How does an antibody grip a surface made mostly of β-strands? The site on this PLAT domain-containing protein from Sphingomonas ginkgonis mixes charged side chains, histidines and a few greasy ones with exposed backbone, so a binder must cover the nonpolar spots without stranding the polar groups between them. All structures and outcomes here come from computer prediction, and real binding may differ.

Target: MKLMVEQTGGTARFHVLGTGARDCVASYELEVWSGTGGANRSVQRGQAHLAKGGEPHLLDVALSGAAASRWSAKLHVRTSDGESYDVTRSSS

Starting antibody Fv: VH: QVQLQQSDAELVKPGASVKISCKASGYTSTNYSMHWVKQKPEQGLEWIGYIESSNGDTKYNEKFKGKATLTADKSSSTAYMQLNSLTSEDSAVYFCKMFTFFYWGQGTTLTVSS VL: DIVMTQSQKFMSTSLGNRVSVTCKASQNVGSNVAWFQQKPGQSPKTLIYSASERFSGVPDRFTGSGSGTDFTLTINNVQSEDLAEYFCQQGSSYPLTFGGGTKLEIK

Backbone model:
Amino acid sequence: MKLMVEQTGGTARFHVLGTGARDCVASYELEVWSGTGGANRSVQRGQAHLAKGGEPHLLDVALSGAAASRWSAKLHVRTSDGESYDVTRSSS
Amino acid sequence: QVQLQQSDAELVKPGASVKISCKASGYTSTNYSMHWVKQKPEQGLEWIGYIESSNGDTKYNEKFKGKATLTADKSSSTAYMQLNSLTSEDSAVYFCKMFTFFYWGQGTTLTVSS
Amino acid sequence: DIVMTQSQKFMSTSLGNRVSVTCKASQNVGSNVAWFQQKPGQSPKTLIYSASERFSGVPDRFTGSGSGTDFTLTINNVQSEDLAEYFCQQGSSYPLTFGGGTKLEIK
């Protein structure tokens, strides 16, 4: 899975794309922290079939205002074949 | 996979209005922005504006205020751009694009001819 | 409005060569730049976003670099299917603005 961040005009959008090397089922959790000291936290969860060569757009989350300039994000992935990994991004 | 299907090419007379549609498929969230872009032959791309599909909020390039009106129908996953008071300067290919940088529609050619 | 300038309107190269398409912003846009490819008669396709991130399905011979005001799209090992026009776009401030385009010809 892929975490893509789009930052435009005072909005930050976090996109989760269901890319995979082979067919499997994956569960995913996107955490986004924002605000002073990371005080605000959002969590989005889901499950998807990952197909080789596919890239379904699984979810997005948007931050606006001050939150869009200071944030961190972590995508946690667990696959049906036993893999587990994190993808992290942060504002500069 | 996200796909954006635009309405067919239009041939219209000066002074008329046209409404171009853009139907999204392969994306189930109602929380996306639909952008519209103008391209004239042998010219660059111009950003027209966007609409937030979830709540109908819009933002326009000042050049297109009064020319373009953006709307969306959440139930059909379809965004619309209406162009008013058409002149030959409005003859172009118009694209919808989901989010700032991502999925592009196939384009709708508008020809304004007297 | 932020002006995006692609100073080279036309470029010509040979198969297998490396080319660089440049884009300059009139003010600091951070890394909020994308690159698009438009083949004749087609809609644009996203190649690069956030200055250097490759969009899914884009060959790794396409790379993006730069931040602030100066941005480069590099095409390594140019292929015949790379005959296209290339545009940059800034996403930092509204209105969103595009470069004037660079047409790549392959000899």

Numbering is sequential along each chain. Antibody residues are marked heavy or light, and all others are the target's. Each step is built on and compared with the reference, the best design so far.

## Step 1: Heavy 103, light 55 and 96

Heavy Y to H at position 103, light F to M at 55 and light L to H at 96 are predicted to impair binding. In the reference, heavy Y103 hydrogen-bonds to H57, light F55 lies against M4 and light L96 grazes T8. The variant has no reliable pose, so its contacts are unknown.

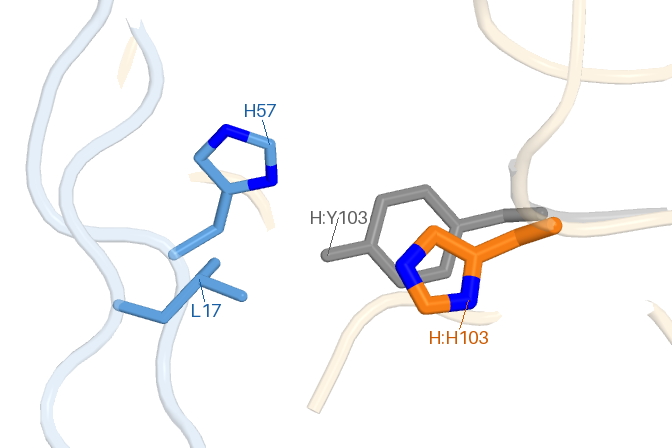
Heavy Y to H at 103, overlaid on the earlier pose near L17 and H57, with the old side chain gray, the new orange and the target blue. Throughout, dashed lines are the polar contacts of just the one model drawn; the text counts only contacts that most of the models share.

## Step 2: Heavy 99 and 103

With heavy F to V at position 99 and Y to F at 103, predicted affinity falls. Heavy F99 in CDR-H3 spans R13, H15, H57 and D60, probably too much for valine, while heavy F103 lacks the hydroxyl that bonds to H57. No convincing pose emerges.

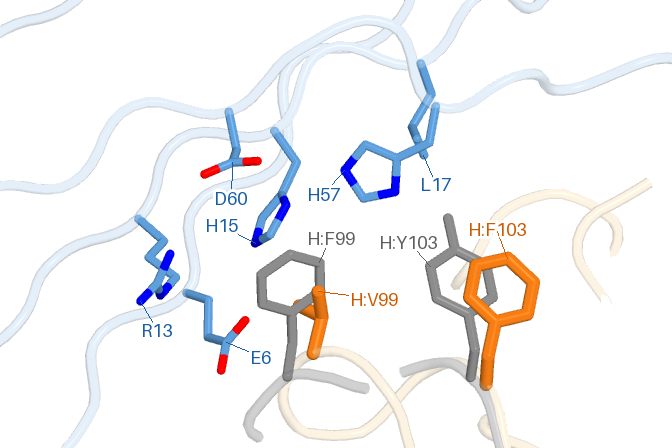
Heavy F to V at 99 and Y to F at 103, overlaid on the earlier pose near R13, H15 and H57.

## Step 3: Heavy 29 and 99, light 50

Heavy S to G at position 29, heavy F to L at 99 and light S to N at 50 are inferior by the score. Heavy S29 only brushes D60, and light S50 bonds to V5's backbone. Leucine may be a poor substitute for a flat ring against arginine and histidine, but the placement is too uncertain to tell.

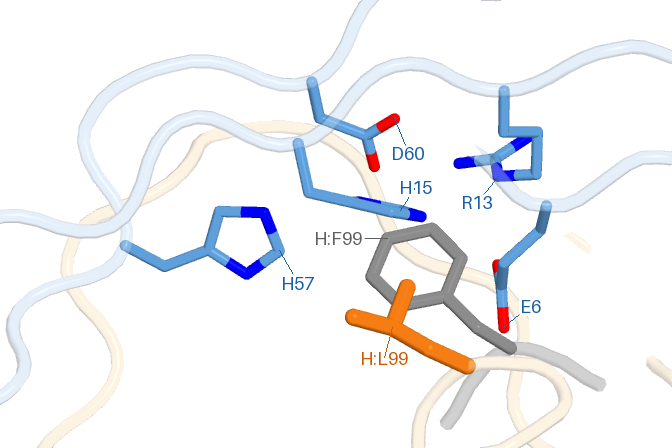
Heavy F to L at 99, beside R13, H15, H57 and D60.

## Step 4: Heavy 54, light 50

Heavy S to R at position 54 and light S to M at 50 are predicted to be helpful, and become the reference. Heavy 54 makes no lasting contact either way, and light M50 gives up the bond to V5. Light N32 gains a hydrogen bond to Q7's backbone, while heavy T100 stops packing on E6. These contacts do not clearly explain the gain.

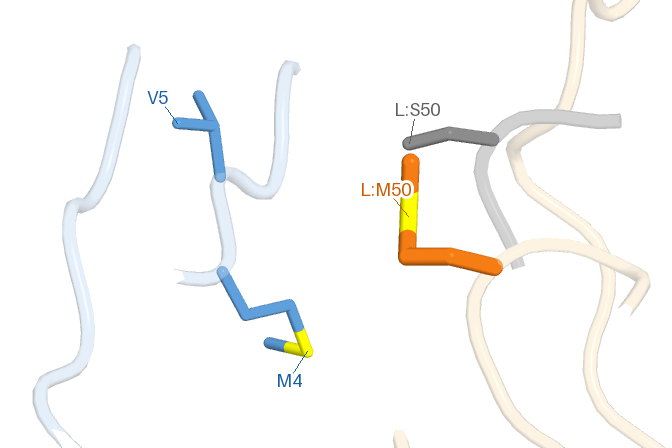
Light S to M at 50, near M4 and V5.

## Step 5: Heavy 29, light 91 and 94

Heavy S to Y at position 29, light G to S at 91 and light Y to F at 94 raise predicted affinity, and all carry forward. Heavy Y29 in CDR-H1 now lies against L58 and L59 and bonds to L58's backbone; tyrosine suits leucines flanked by polar main chain.

In CDR-L3, light S91 keeps the backbone link to G9, trades a bond to T8 for packing and bonds to Q7's backbone, which light N32 releases. Light F94 keeps T8 but loses G9, and heavy T100 packs on E6 again. No single substitution can claim the credit.

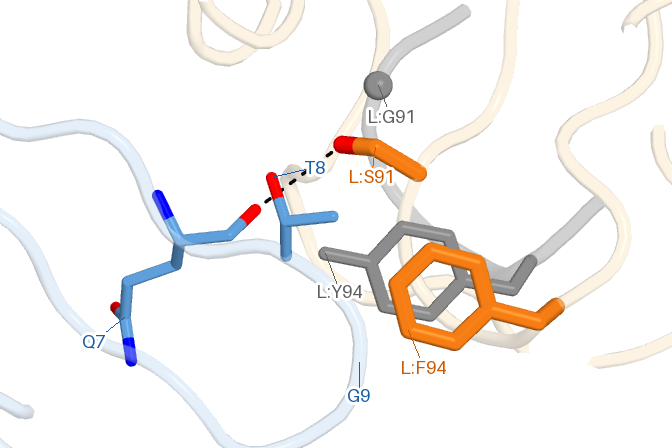
Light G to S at 91 and Y to F at 94, beside Q7, T8 and G9.

## Step 6: Heavy 101, light 91

Heavy F to L at position 101 with light S to Q at 91 is less likely to bind, by the model. Heavy L101 still touches E6, but light Q91 loses Q7 and T8, keeping only the G9 link. Glutamine may be too long here, and new packing by heavy F102 on L17 and light L96 on T8 does not compensate.

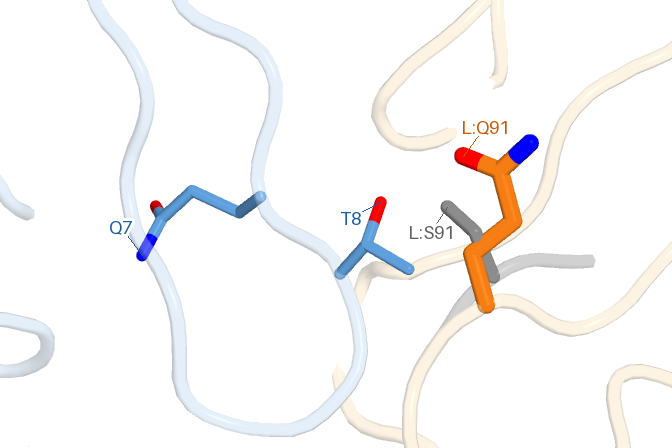
Light S to Q at 91, beside Q7 and T8.

## Step 7: Heavy 27, light 49

Y to F at both heavy position 27 and light 49 is predicted to be very harmful. Light F49 still covers M4, but heavy F27 loses the hydrogen bond to D60 and most contact with H57. Heavy Y29 slips from the leucines to H57, while heavy F99 gains contact with D60. The missing heavy 27 hydroxyl is the likelier culprit.

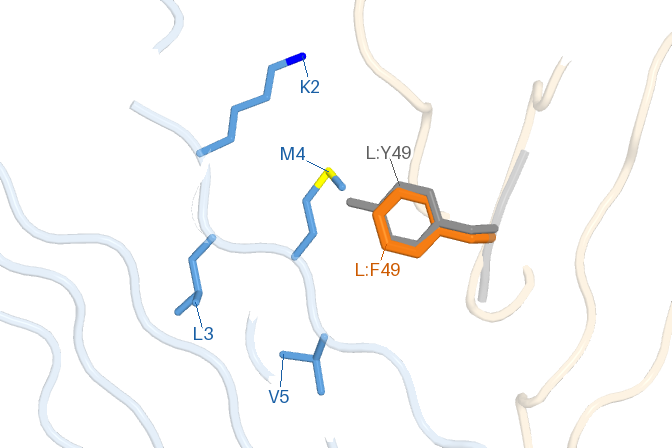
Light Y to F at 49, near K2, M4 and V5.

## Step 8: Heavy 29, light 91 and 94

After heavy Y to H at position 29, light S to D at 91 and light F to Y at 94, predicted affinity falls sharply. Heavy H29 bonds to the backbone of H57 and L58 but abandons the leucine packing. Light D91 has just a backbone bond to T8, which light Y94 still touches. The pose shifts and heavy T100 loses its bond to T8, suggesting disruption at both ends of the site.

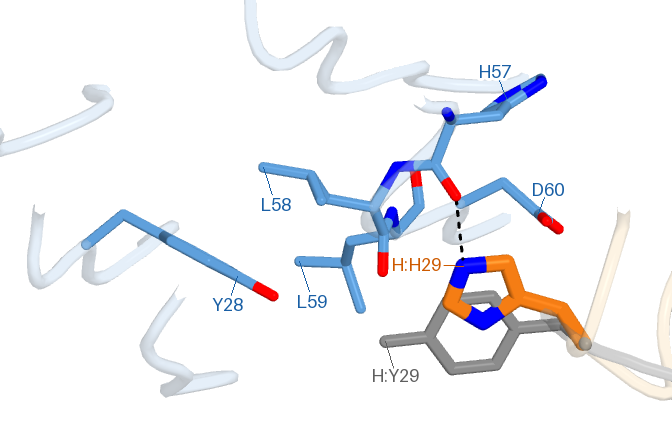
Heavy Y to H at 29, beside H57, L58, L59 and D60.

## Step 9: Heavy 102, light 49 and 56

Heavy F to Q at position 102, light Y to I at 49 and light S to G at 56 are far inferior by the score. They remove the rings around M4, apart from light F55, and the hydroxyl bonding to E55. Heavy F102 also covers E6, H15 and H57. No dependable pose remains.

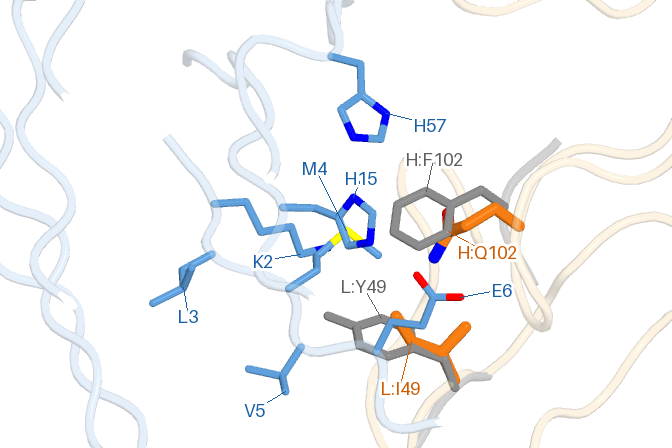
Heavy F to Q at 102 and light Y to I at 49, overlaid on the earlier pose around M4 and H15.

## Step 10: Heavy 27 and 102

Heavy Y to V at position 27 and F to W at 102 are predicted to impair binding severely. Valine cannot replace the bond to D60, and tryptophan may crowd M4 and H15, though the model cannot place this variant with confidence.

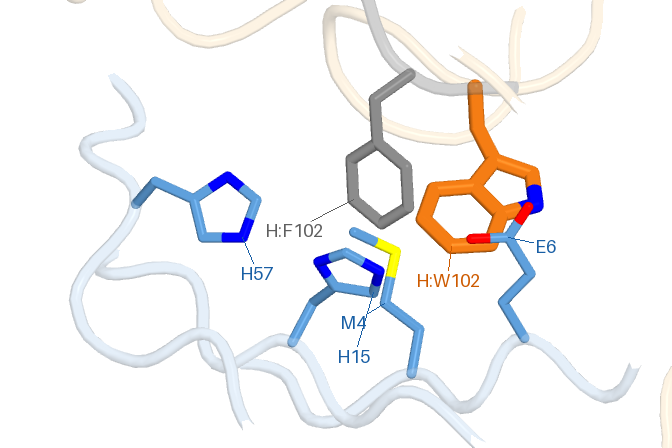
Heavy F to W at 102, among M4, E6, H15 and H57.

## Step 11: Light 55 and 94

Light F to Y at position 55 and F to A at 94 make binding much less likely, by the model, and leave the pose unresolved. Alanine removes the ring over T8, while tyrosine brings a hydroxyl near greasy M4. Either could be costly.

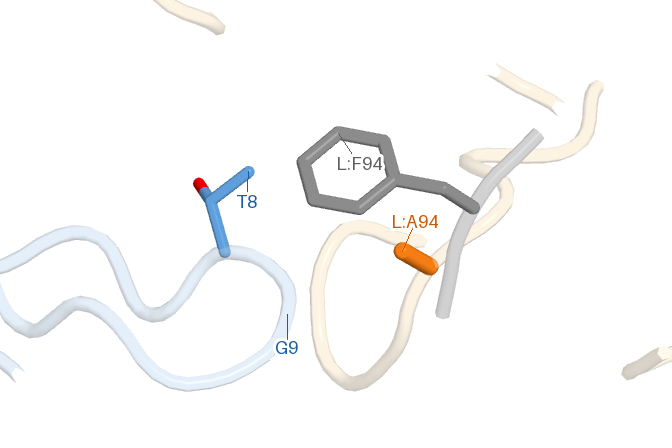
Light F to A at 94, beside T8 and G9.

## Step 12: Heavy 29 and 54, light 91

Predicted affinity drops steeply with heavy Y to N at position 29, heavy R to D at 54 and light S to D at 91. No pose is trustworthy. Asparagine offers the leucines little, and added negative charge may sit badly near E6.

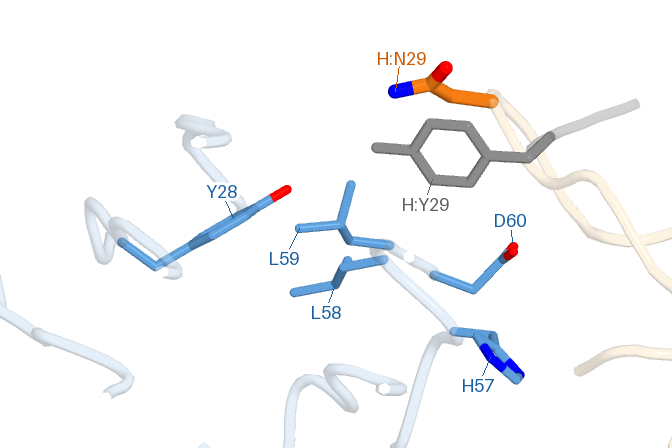
Heavy Y to N at 29, overlaid on the earlier pose by L58 and L59.

## Step 13: Heavy 29 and 33, light 32

Heavy Y to F at position 29, heavy S to N at 33 and light N to H at 32 are predicted to be strongly harmful. Phenylalanine lacks the hydroxyl for L58's backbone, and the other substitutions enlarge residues that skim R13 and Q7. Without a credible pose, the cause stays open.

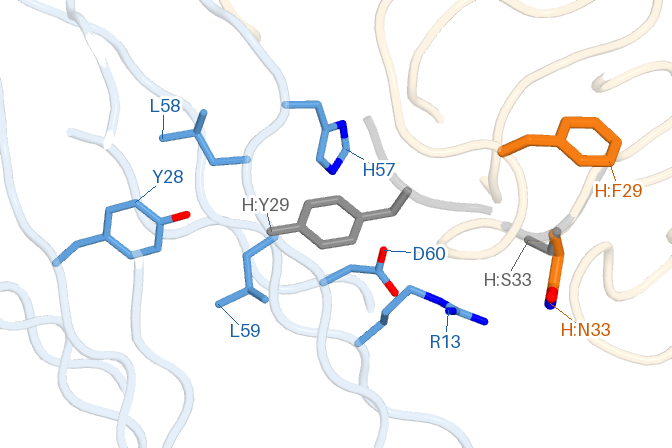
Heavy Y to F at 29 and S to N at 33, overlaid on the earlier pose near R13 and L58.

## Step 14: Heavy 29 and 102, light 92

Heavy Y to F at position 29, heavy F to V at 102 and light S to F at 92 rank far below the reference by the score. The hydroxyl goes again, cover over M4 and H15 shrinks, and bulk arrives beside G9. Their separate effects, like the pose, are unclear.

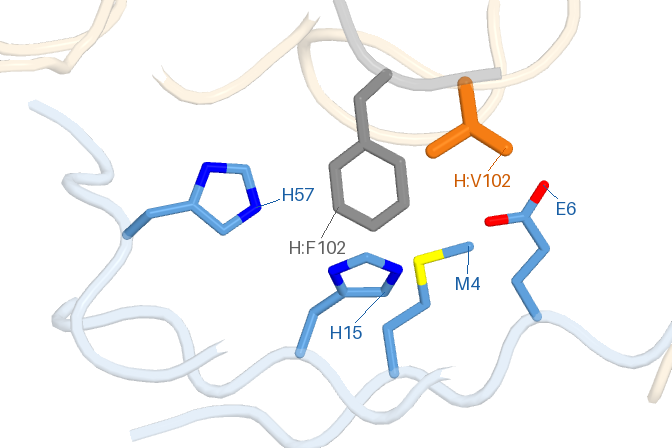
Heavy F to V at 102, near M4 and H15.

## Step 15: Heavy 101 and 102

With heavy F to Y at position 101 and F to V at 102, the model finds binding far less likely and settles on no pose. Both original rings touch E6, so altering them together may unsettle CDR-H3.

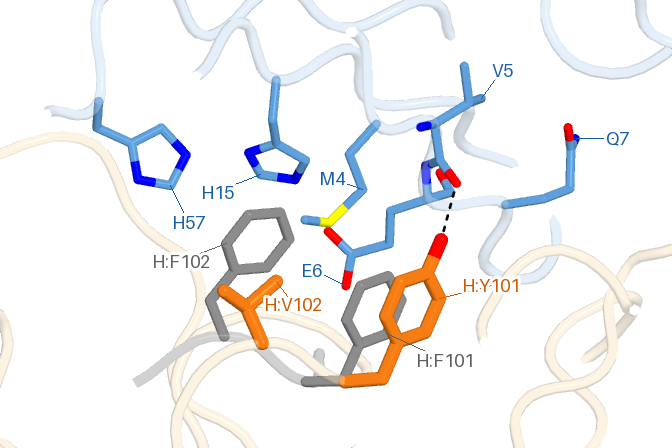
Heavy F to Y at 101 and F to V at 102, around M4, E6 and H15.

## Step 16: Heavy 102 and 103, light 49

Heavy F to Y at position 102, heavy Y to F at 103 and light Y to I at 49 greatly reduce predicted affinity. The hydroxyl bonding to H57 disappears, another appears near M4, and M4 loses a neighbouring ring. The resulting geometry is uncertain.

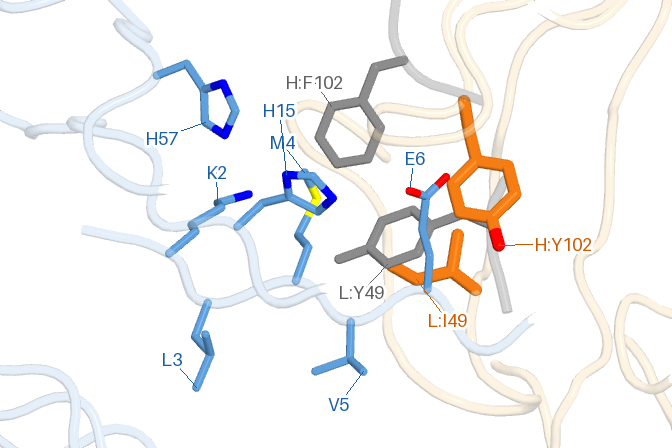
Heavy F to Y at 102 and light Y to I at 49, overlaid on the earlier pose near M4 and H15.

## Step 17: Heavy 29, light 53

Heavy Y to I at position 29 and light E to Q at 53 are predicted to be harmful. The antibody docks differently: heavy I29 leaves the leucines and grazes R89, while light 53, previously without steady contact, brushes R13 and D60. Hydrophobicity alone may not be enough at heavy 29.

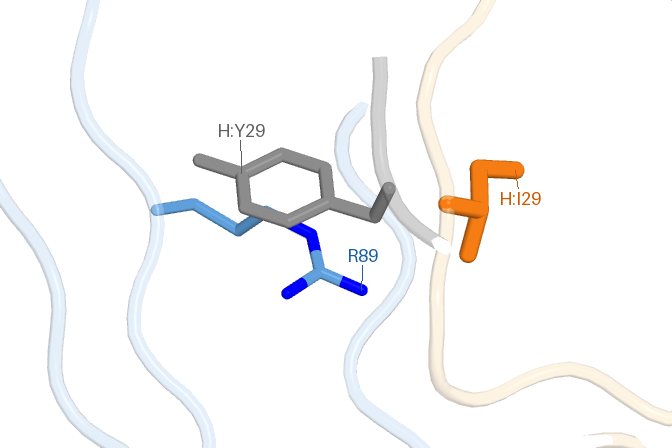
Heavy Y to I at 29 near R89, with the old binder overlaid on the new pose.

## Step 18: Light 30 and 50

Light G to N at position 30 and M to S at 50 are superior by the score, and are kept. Light 30 stays clear of the target, and the restored serine merely skims V5 where methionine had come to rest on Q7. Heavy Y29 extends onto H57 and D60, bonding to D60's backbone, while heavy F102 and Y103 release H57. The gain may reflect this indirect resettling.

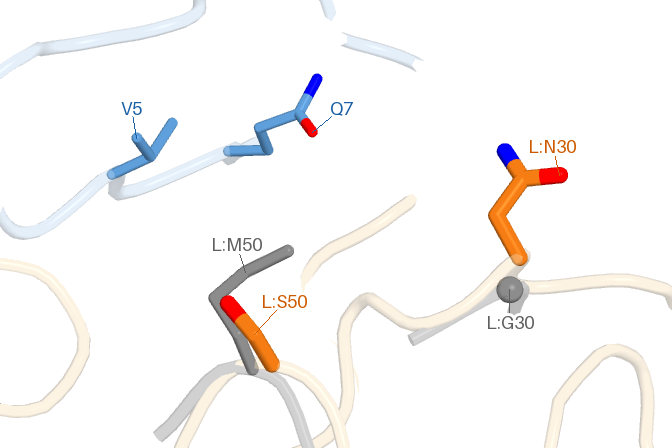
Light M to S at 50 and G to N at 30, with V5 and Q7.

## What the target wants

Step 18 gives the best design, far superior to the start by the score, with a moderately confident predicted interface. It carries heavy Y29 and R54, and light N30, S91 and F94.

Final design: VH: QVQLQQSDAELVKPGASVKISCKASGYTYTNYSMHWVKQKPEQGLEWIGYIESRNGDTKYNEKFKGKATLTADKSSSTAYMQLNSLTSEDSAVYFCKMFTFFYWGQGTTLTVSS VL: DIVMTQSQKFMSTSLGNRVSVTCKASQNVNSNVAWFQQKPGQSPKTLIYSASERFSGVPDRFTGSGSGTDFTLTINNVQSEDLAEYFCQQSSSFPLTFGGGTKLEIK

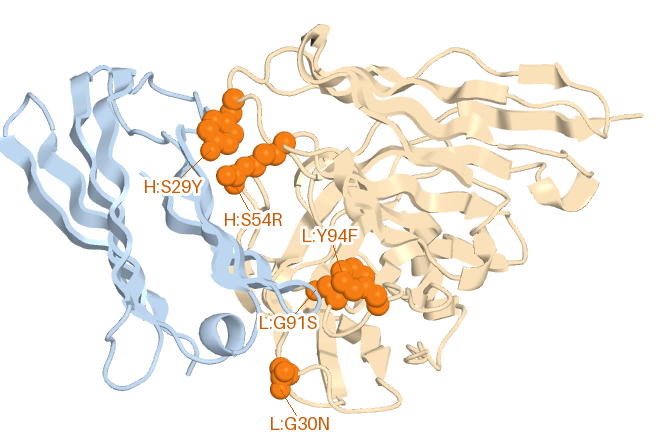
The final complex, target pale blue and binder pale orange, with side chains that differ from the start as orange spheres.

The predictions favor tyrosines at heavy 27 and 29, supplying rings and hydrogen bonds along H57 to D60. They favor phenylalanine at heavy 99 over R13 and H15, at heavy 101 against E6, and at heavy 102, which surrounds M4 with light Y49 and F55. Small hydroxyl residues suit the polar spots: heavy T100 at E6 and T8, light S56 at K2 and E55, and light S91 along Q7 to G9, with light F94 covering T8 and G9. Heavy E52 and light E53 form salt bridges with R13 and R89.

The predictions argue against stripping the CDR-H1 hydroxyls, replacing heavy F99 or F102, and putting longer or acidic side chains at light 91. Since every substitution came with others, these are patterns rather than isolated effects.